Biochemist: The target is glutamyl-tRNA amidotransferase from the Patescibacteria group, possibly a single domain of it: MWRNKIKVDADEALKLGDSEKVGVLRYLISIIDKKALTLPPDLMTEKDELGVLQKELKNKQEAREMFEKGNRVDLVAQQDYEIELLQQYLPKAMEETELEKIVDEVMLGETVFGNIMREVGKIVVGRADGGQVAQMVKAKLS

The starting minibinder is: SRRRRDRDRERAREEARKYQRQAIDLLSEAKEAEKKGDDPGFIMKLKKKAKEFLERYDAAAARA

This is the structural model for those sequences.
Amino acid sequence: MWRNKIKVDADEALKLGDSEKVGVLRYLISIIDKKALTLPPDLMTEKDELGVLQKELKNKQEAREMFEKGNRVDLVAQQDYEIELLQQYLPKAMEETELEKIVDEVMLGETVFGNIMREVGKIVVGRADGGQVAQMVKAKLS
Amino acid sequence: SRRRRDRDRERAREEARKYQRQAIDLLSEAKEAEKKGDDPGFIMKLKKKAKEFLERYDAAAARA
Repeated sequence: MWRNKIKVDADEALKLGDSEKVGVLRYLISIIDKKALTLPPDLMTEKDELGVLQKELKNKQEAREMFEKGNRVDLVAQQDYEIELLQQYLPKAMEETELEKIVDEVMLGETVFGNIMREVGKIVVGRADGGQVAQMVKAKLS
Repeated sequence: SRRRRDRDRERAREEARKYQRQAIDLLSEAKEAEKKGDDPGFIMKLKKKAKEFLERYDAAAARA
């Protein structure tokens, strides 16, 4: 769960005396917990956490645009800092060209669909959609 | 004392972050209301309230 990673990092930031980072990370925890309270006990999933963080990222990016247009350099700088921290907890979607390079490289040594999928999965580690990978591999095998 | 001034500055930074978040929430709500074609008076009230929180942000940031 992303909440657990954020909490560990907030505790570490507290030990280092980084009060700005603590403030941001604890706020991210609070909005995750707020979402969890709208659900029955134990129904909060990683997908729900990801949705909360993605919505918050969108809000911060839009606010950054408004502050930039208003020439509020200080507010832009604060949002850039917070956006950078938040993005560390969001899975980075792998570029299609990067994924294709990985698939091509695996397929030099593997020819069976299941083996190809297993080896690609080890490399991408949740950065690519399994359906997307499967479609790409099937296309290359045909 | 130095410790007291440090704690006062830290509280001011926390307040500034709080006010900025409140302003962002209201601006986001105003943007959604514009997309839905809601009453212009309601949208103006949201934007005015967001500006008030940005003024509070400015005051808190000056103390930080």

Structural biologist: Every structure and outcome here is a computed prediction, with no binding measurements behind it.

Biochemist: The first step makes two swaps in the binder, Y57H and A61M. What happens?

Structural biologist: Both sit in helix 2, where Y57 rests against target L75 and A61 has no lasting contact. The pair ranks higher and becomes the reference, the design to beat. H57 still meets L75 and M61 finds no steady partner, so the contacts don't explain the gain.

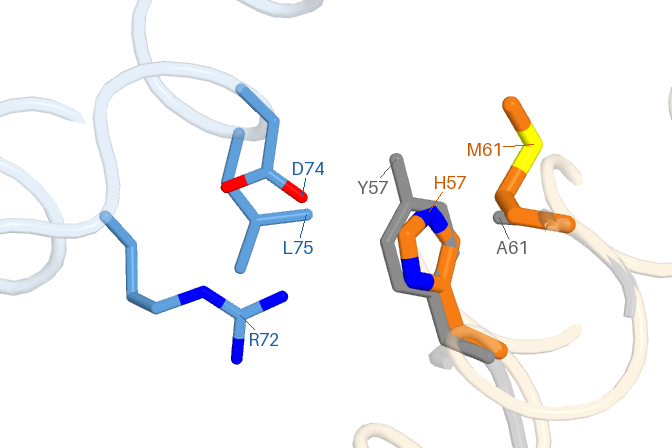
Y57H and A61M near target R72, D74 and L75, with old side chains gray, new ones orange and target residues blue. Dashes in these pictures mark polar contacts in a single prediction; the text goes by what most predictions agree on, which may be fewer bonds.

Biochemist: What about D25H with K35R, in helix 1?

Structural biologist: Each old residue lies near a like charge, D25 by target E56 and K35 by target K58. The modelled interaction gets stronger, and both swaps are kept. H25 hydrogen-bonds to target Y27 and E56, while R35 makes no stable contact. Binder R17 and Q20 also rearrange their contacts. Relief of charge repulsion may help, though neither swap can be credited alone.

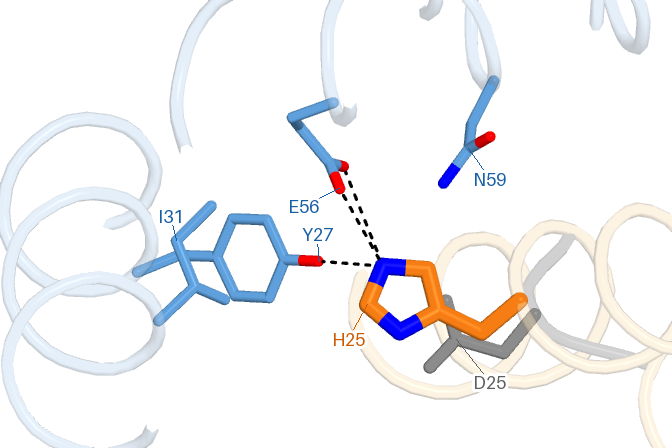
D25H with target Y27, I31, E56 and N59.

Biochemist: How does L54F fare?

Structural biologist: L54, in helix 2, lies against target F67. The variant scores far below the reference. F54 reaches target M66 as well as F67, but binder Q20 loses its hold on target L75. The larger ring probably disturbs the neighbouring fit.

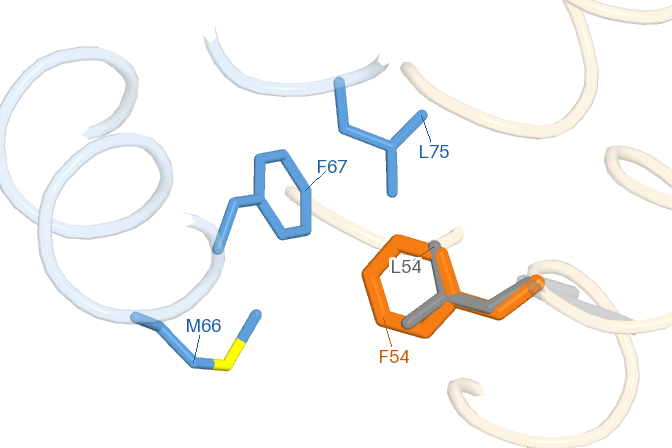
L54F with target M66, F67 and L75.

Biochemist: And H25F together with L54M?

Structural biologist: H25 hydrogen-bonds to target Y27 and E56, and L54 touches target F67. This pair underperforms badly in silico. M54 keeps F67, but F25 has no steady partner, and binder Q20 parts from target F67 and L75. Phenylalanine cannot make histidine's hydrogen bonds, which may account for some of the loss.

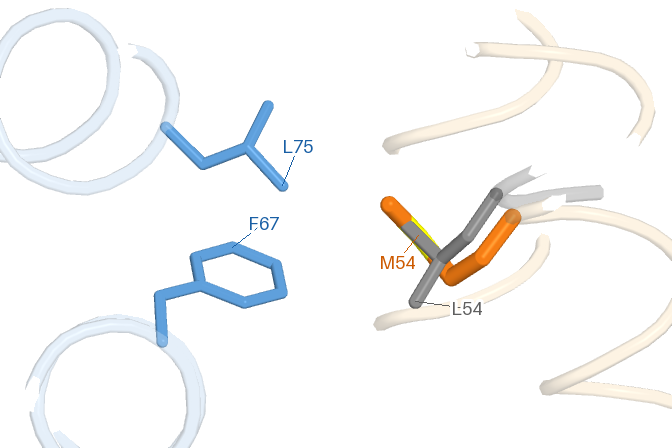
L54M with target F67 and L75.

Biochemist: What comes of R17T and R21H?

Structural biologist: In helix 1, R17 leans on target E20 and Q78. R21 lies against target Y27 and forms a salt bridge with E82, close to the like charge of K60. The swaps are predicted to diminish binding. T17 only grazes Q78 and E82, while H21 keeps Y27 and hydrogen-bonds to E82. Losing arginine's reach and charge near these glutamates is a plausible cost.

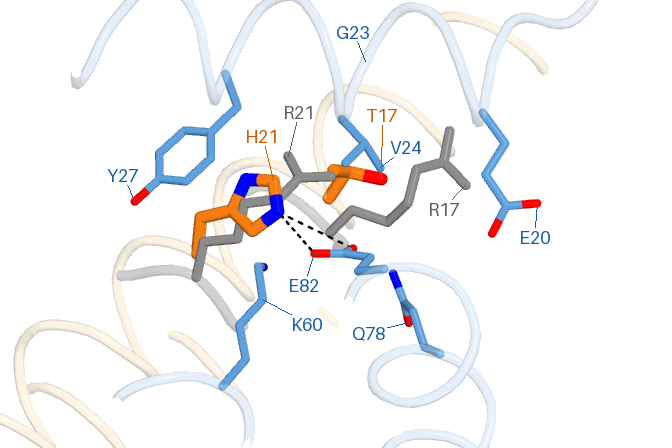
R21H and R17T with target E20, G23, V24, Y27, K60, Q78 and E82.

Biochemist: Suppose helix 2 takes L54Y and D58F.

Structural biologist: L54 contacts target F67, and D58 forms a salt bridge with target R72, near the like-charged D74. The design ranks far lower. It has no reliable placement on the target, so its contacts can't be read. Added bulk and the missing acid are both suspects.

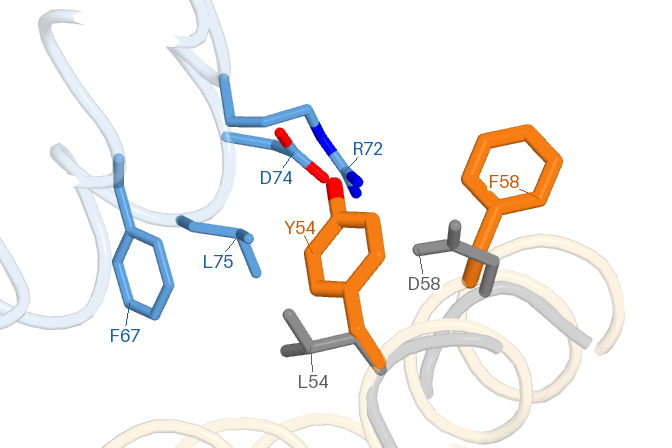
L54Y and D58F laid onto the reference pose, with target F67, R72, D74 and L75.

Biochemist: What do R21Y and D58P do?

Structural biologist: R21 engages target Y27 and E82, while D58 pairs with target R72. The modelled interaction gets much weaker, and the binder's position becomes uncertain. Both swaps remove a salt-bridging charge, and proline tends to break helices, so there are several possible causes.

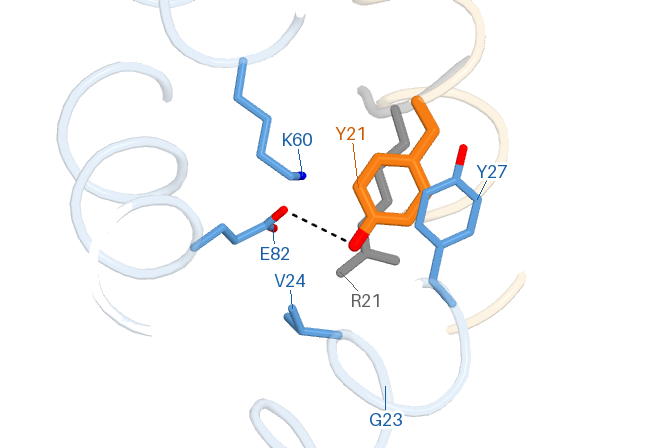
R21Y with target G23, V24, Y27, K60 and E82.

Biochemist: How about S28L?

Structural biologist: S28, in helix 1, touches target N59 and hydrogen-bonds to it. The swap is predicted to boost binding and joins the reference. L28 spans target N59, E62 and M66, and binder R13 and R17 gain salt bridges to target E20, amid other shifts in contacts. Broader nonpolar packing seems to be worth more here than serine's hydrogen bond.

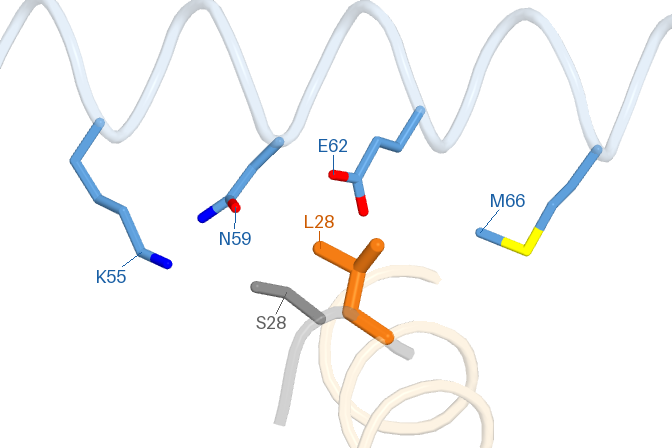
S28L with target K55, N59, E62 and M66.

Biochemist: Where does D58N land?

Structural biologist: D58 still has its salt bridge to target R72, with D74 nearby. The variant scores below the reference. N58 hydrogen-bonds to R72, and binder L54 slips off target F67. Asparagine is about the size of aspartate but neutral, which suggests that the charge itself matters.

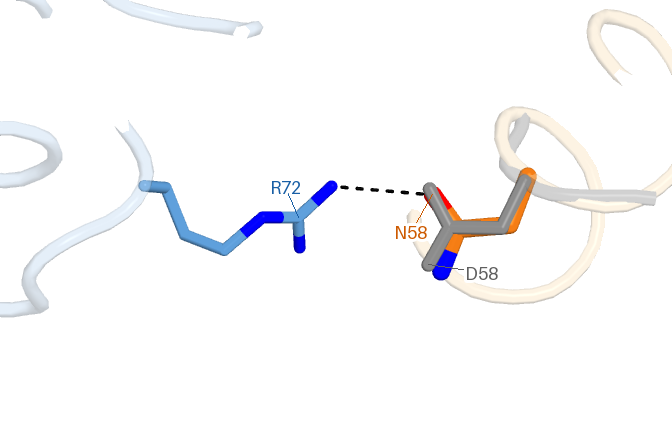
D58N with target R72.

Biochemist: And the step with E10D?

Structural biologist: E10, early in helix 1, rests on target S19. The design ranks about level, so the reference stays. D10 keeps that contact and adds a hydrogen bond to S19. Either acid apparently suits this edge of the site.

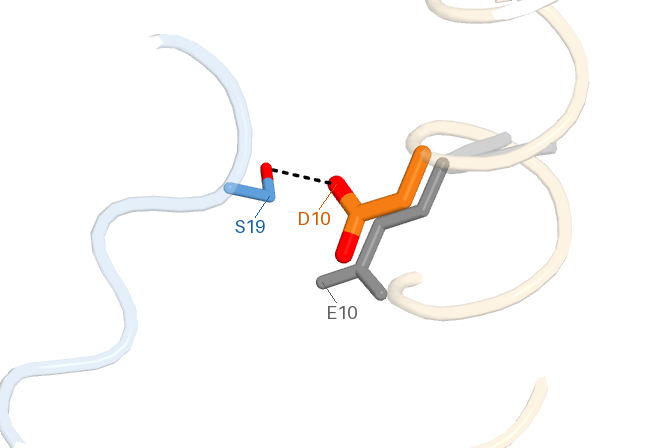
E10D with target S19.

Biochemist: What follows from E34K with E52S?

Structural biologist: Neither E34 in helix 1 nor E52 in helix 2 touches the target consistently. Predicted binding is essentially unchanged, and the swaps aren't kept. K34 and S52 also lack steady partners, which probably explains why the change in charge matters so little.

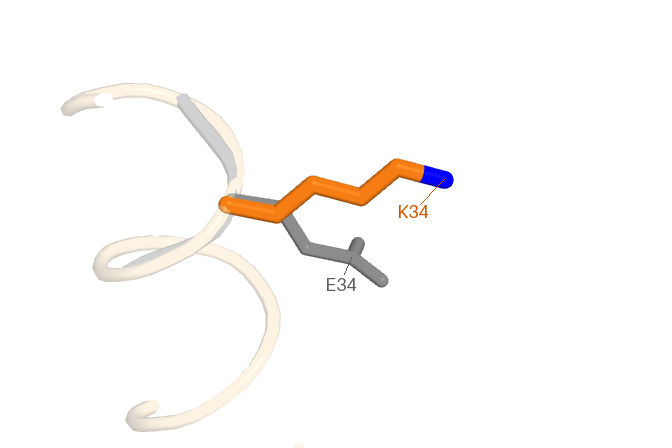
E34K, with no target residue close enough to draw.

Biochemist: What does I24L do?

Structural biologist: I24, in helix 1, nestles against target A63 and F67. The variant ranks far lower. L24 keeps A63 but loses F67, and binder L54 loses F67 too. Leucine is the same size as isoleucine but branches farther from the backbone, so shape appears to matter here beyond hydrophobicity.

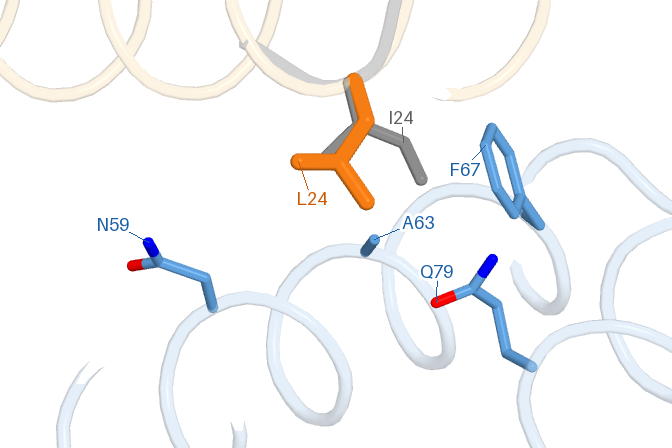
I24L with target N59, A63, F67 and Q79.

Biochemist: How does Q20M compare?

Structural biologist: Q20, in helix 1, touches target F67 and L75 and hydrogen-bonds to Q79. The variant scores on a par with the reference, which keeps Q20. M20 lies against target L75 and Q78, and that packing may offset the lost contacts.

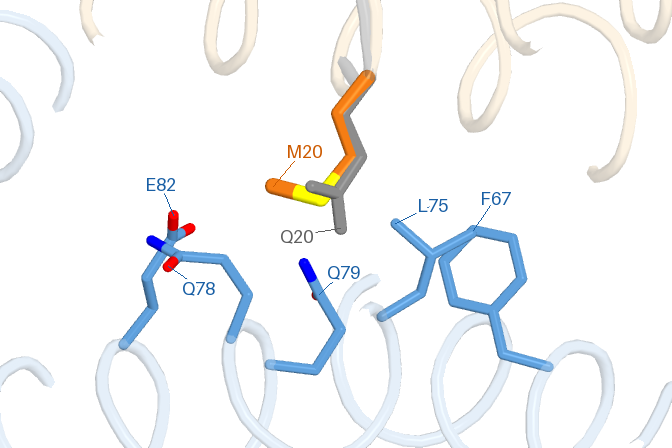
Q20M with target F67, L75, Q78, Q79 and E82.

Biochemist: And D58I?

Structural biologist: D58 is the charged partner of target R72. This swap is predicted to diminish binding sharply. I58 hardly reaches R72; binder R13 also loses target E20, and binder Q20 loses target F67. Isoleucine offers neither a charge nor a hydrogen bond, which may be why it costs more than asparagine.

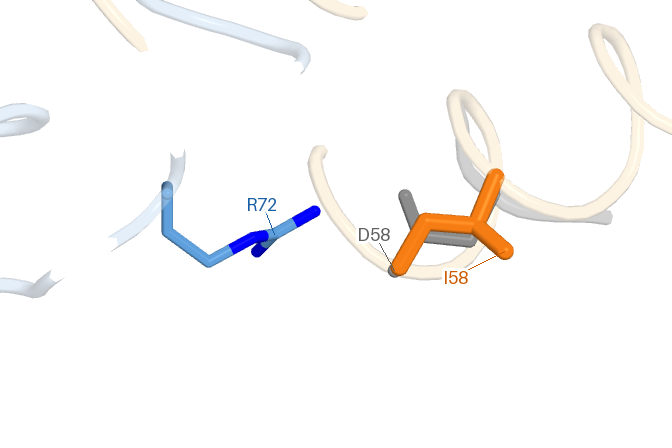
D58I with target R72.

Biochemist: What about R21W plus L54M?

Structural biologist: In the current reference, R21 lies on target Y27 and L54 on target F67. The pair underperforms in silico. W21 touches target V24, Y27 and E82, hydrogen-bonding to E82, and M54 adds target L75. Binder Q20 loses F67, however, so the extra contacts may come at the expense of the central fit. Neither swap can be singled out.

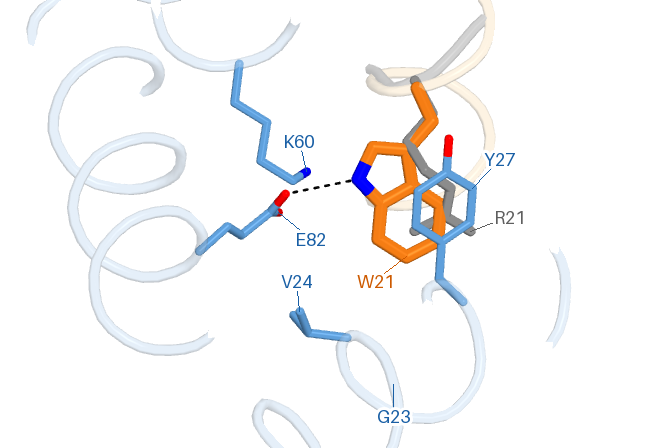
R21W with target G23, V24, Y27, K60 and E82.

Biochemist: How does the step with I24V and L27R go?

Structural biologist: I24 meets target A63 and F67, and L27, a turn along helix 1, meets target M66. The modelled interaction gets weaker. V24 and R27 keep the same partners, so the contacts give no clear reason. Valine may fill the space less well, or arginine's charge may suit M66 poorly.

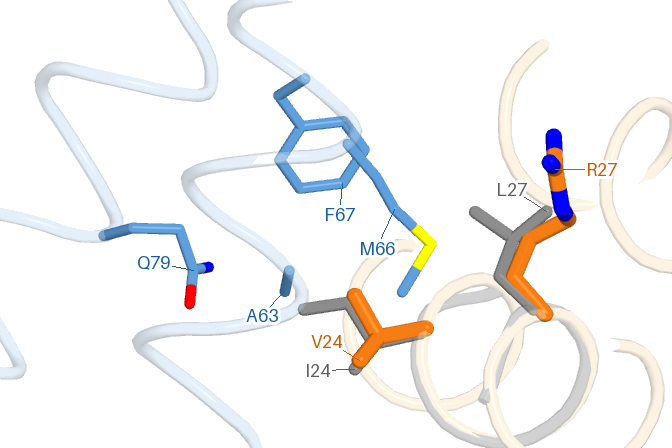
I24V and L27R with target A63, M66, F67 and Q79.

Biochemist: And I24L combined with D58F?

Structural biologist: I24 sits against target A63 and F67, and D58 bridges to target R72. The design scores far below the reference, with no dependable bound arrangement. That fits the large loss from I24L alone and the losses from other swaps of D58, though the share of each is unknown.

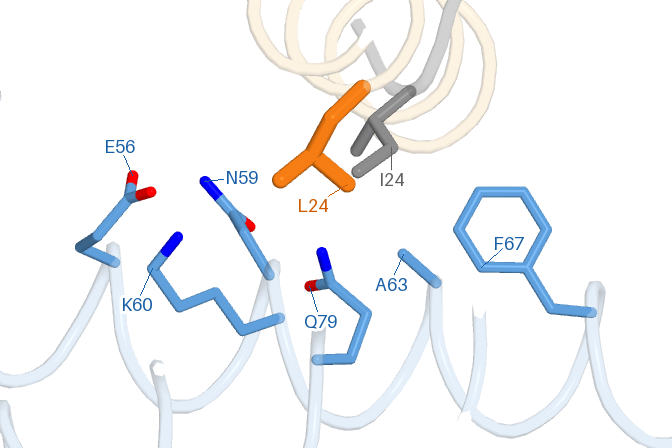
I24L with target E56, N59, K60, A63, F67 and Q79.

Biochemist: Which design comes out best overall?

Structural biologist: The one carrying Y57H, A61M, D25H, K35R and S28L. It ranks far higher than the start, and its interface is predicted with confidence: SRRRRDRDRERAREEARKYQRQAIHLLLEAKEAERKGDDPGFIMKLKKKAKEFLERHDAAMARA

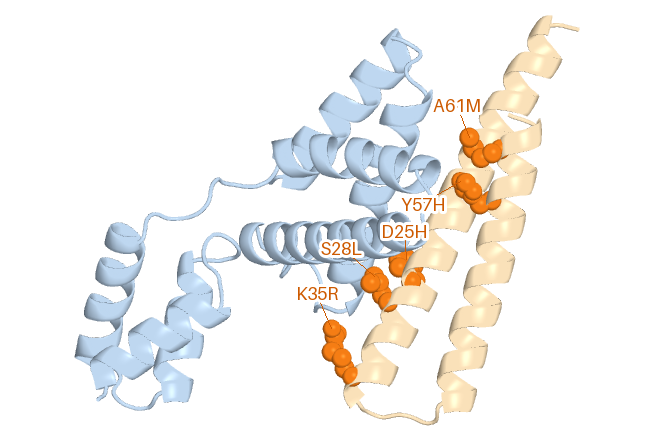
The whole final complex, with the target pale blue, the binder pale orange and side chains that differ from the start as orange spheres.

Biochemist: So what does this target want from a binder?

Structural biologist: The predictions favor closely fitted aliphatic side chains over target A63, M66 and F67. In the binder, that means isoleucine at 24 and leucines at 27, 28 and 54, with Q20 and H57 covering target L75 alongside. The clearest single gain comes from leucine at 28, while methionine is tolerated at 20.

Around that patch they favor complementary polar groups. Binder 58 does best as an acid facing target R72. Binder R13 and R17 pair with target E20, binder K31 pairs with target E62, and binder R21 lies on target Y27. Histidine at 25 and arginine at 35 are favored as a pair over the original aspartate and lysine, which sit near like charges.

They disfavor leucine at 24, an aromatic ring at 54 and any tested replacement of the acid at 58. Designs replacing R21 or L27 also rank lower, though always with a second swap present. Extra contacts are no guarantee of a higher rank, especially when the existing fit around target F67 and L75 is disturbed.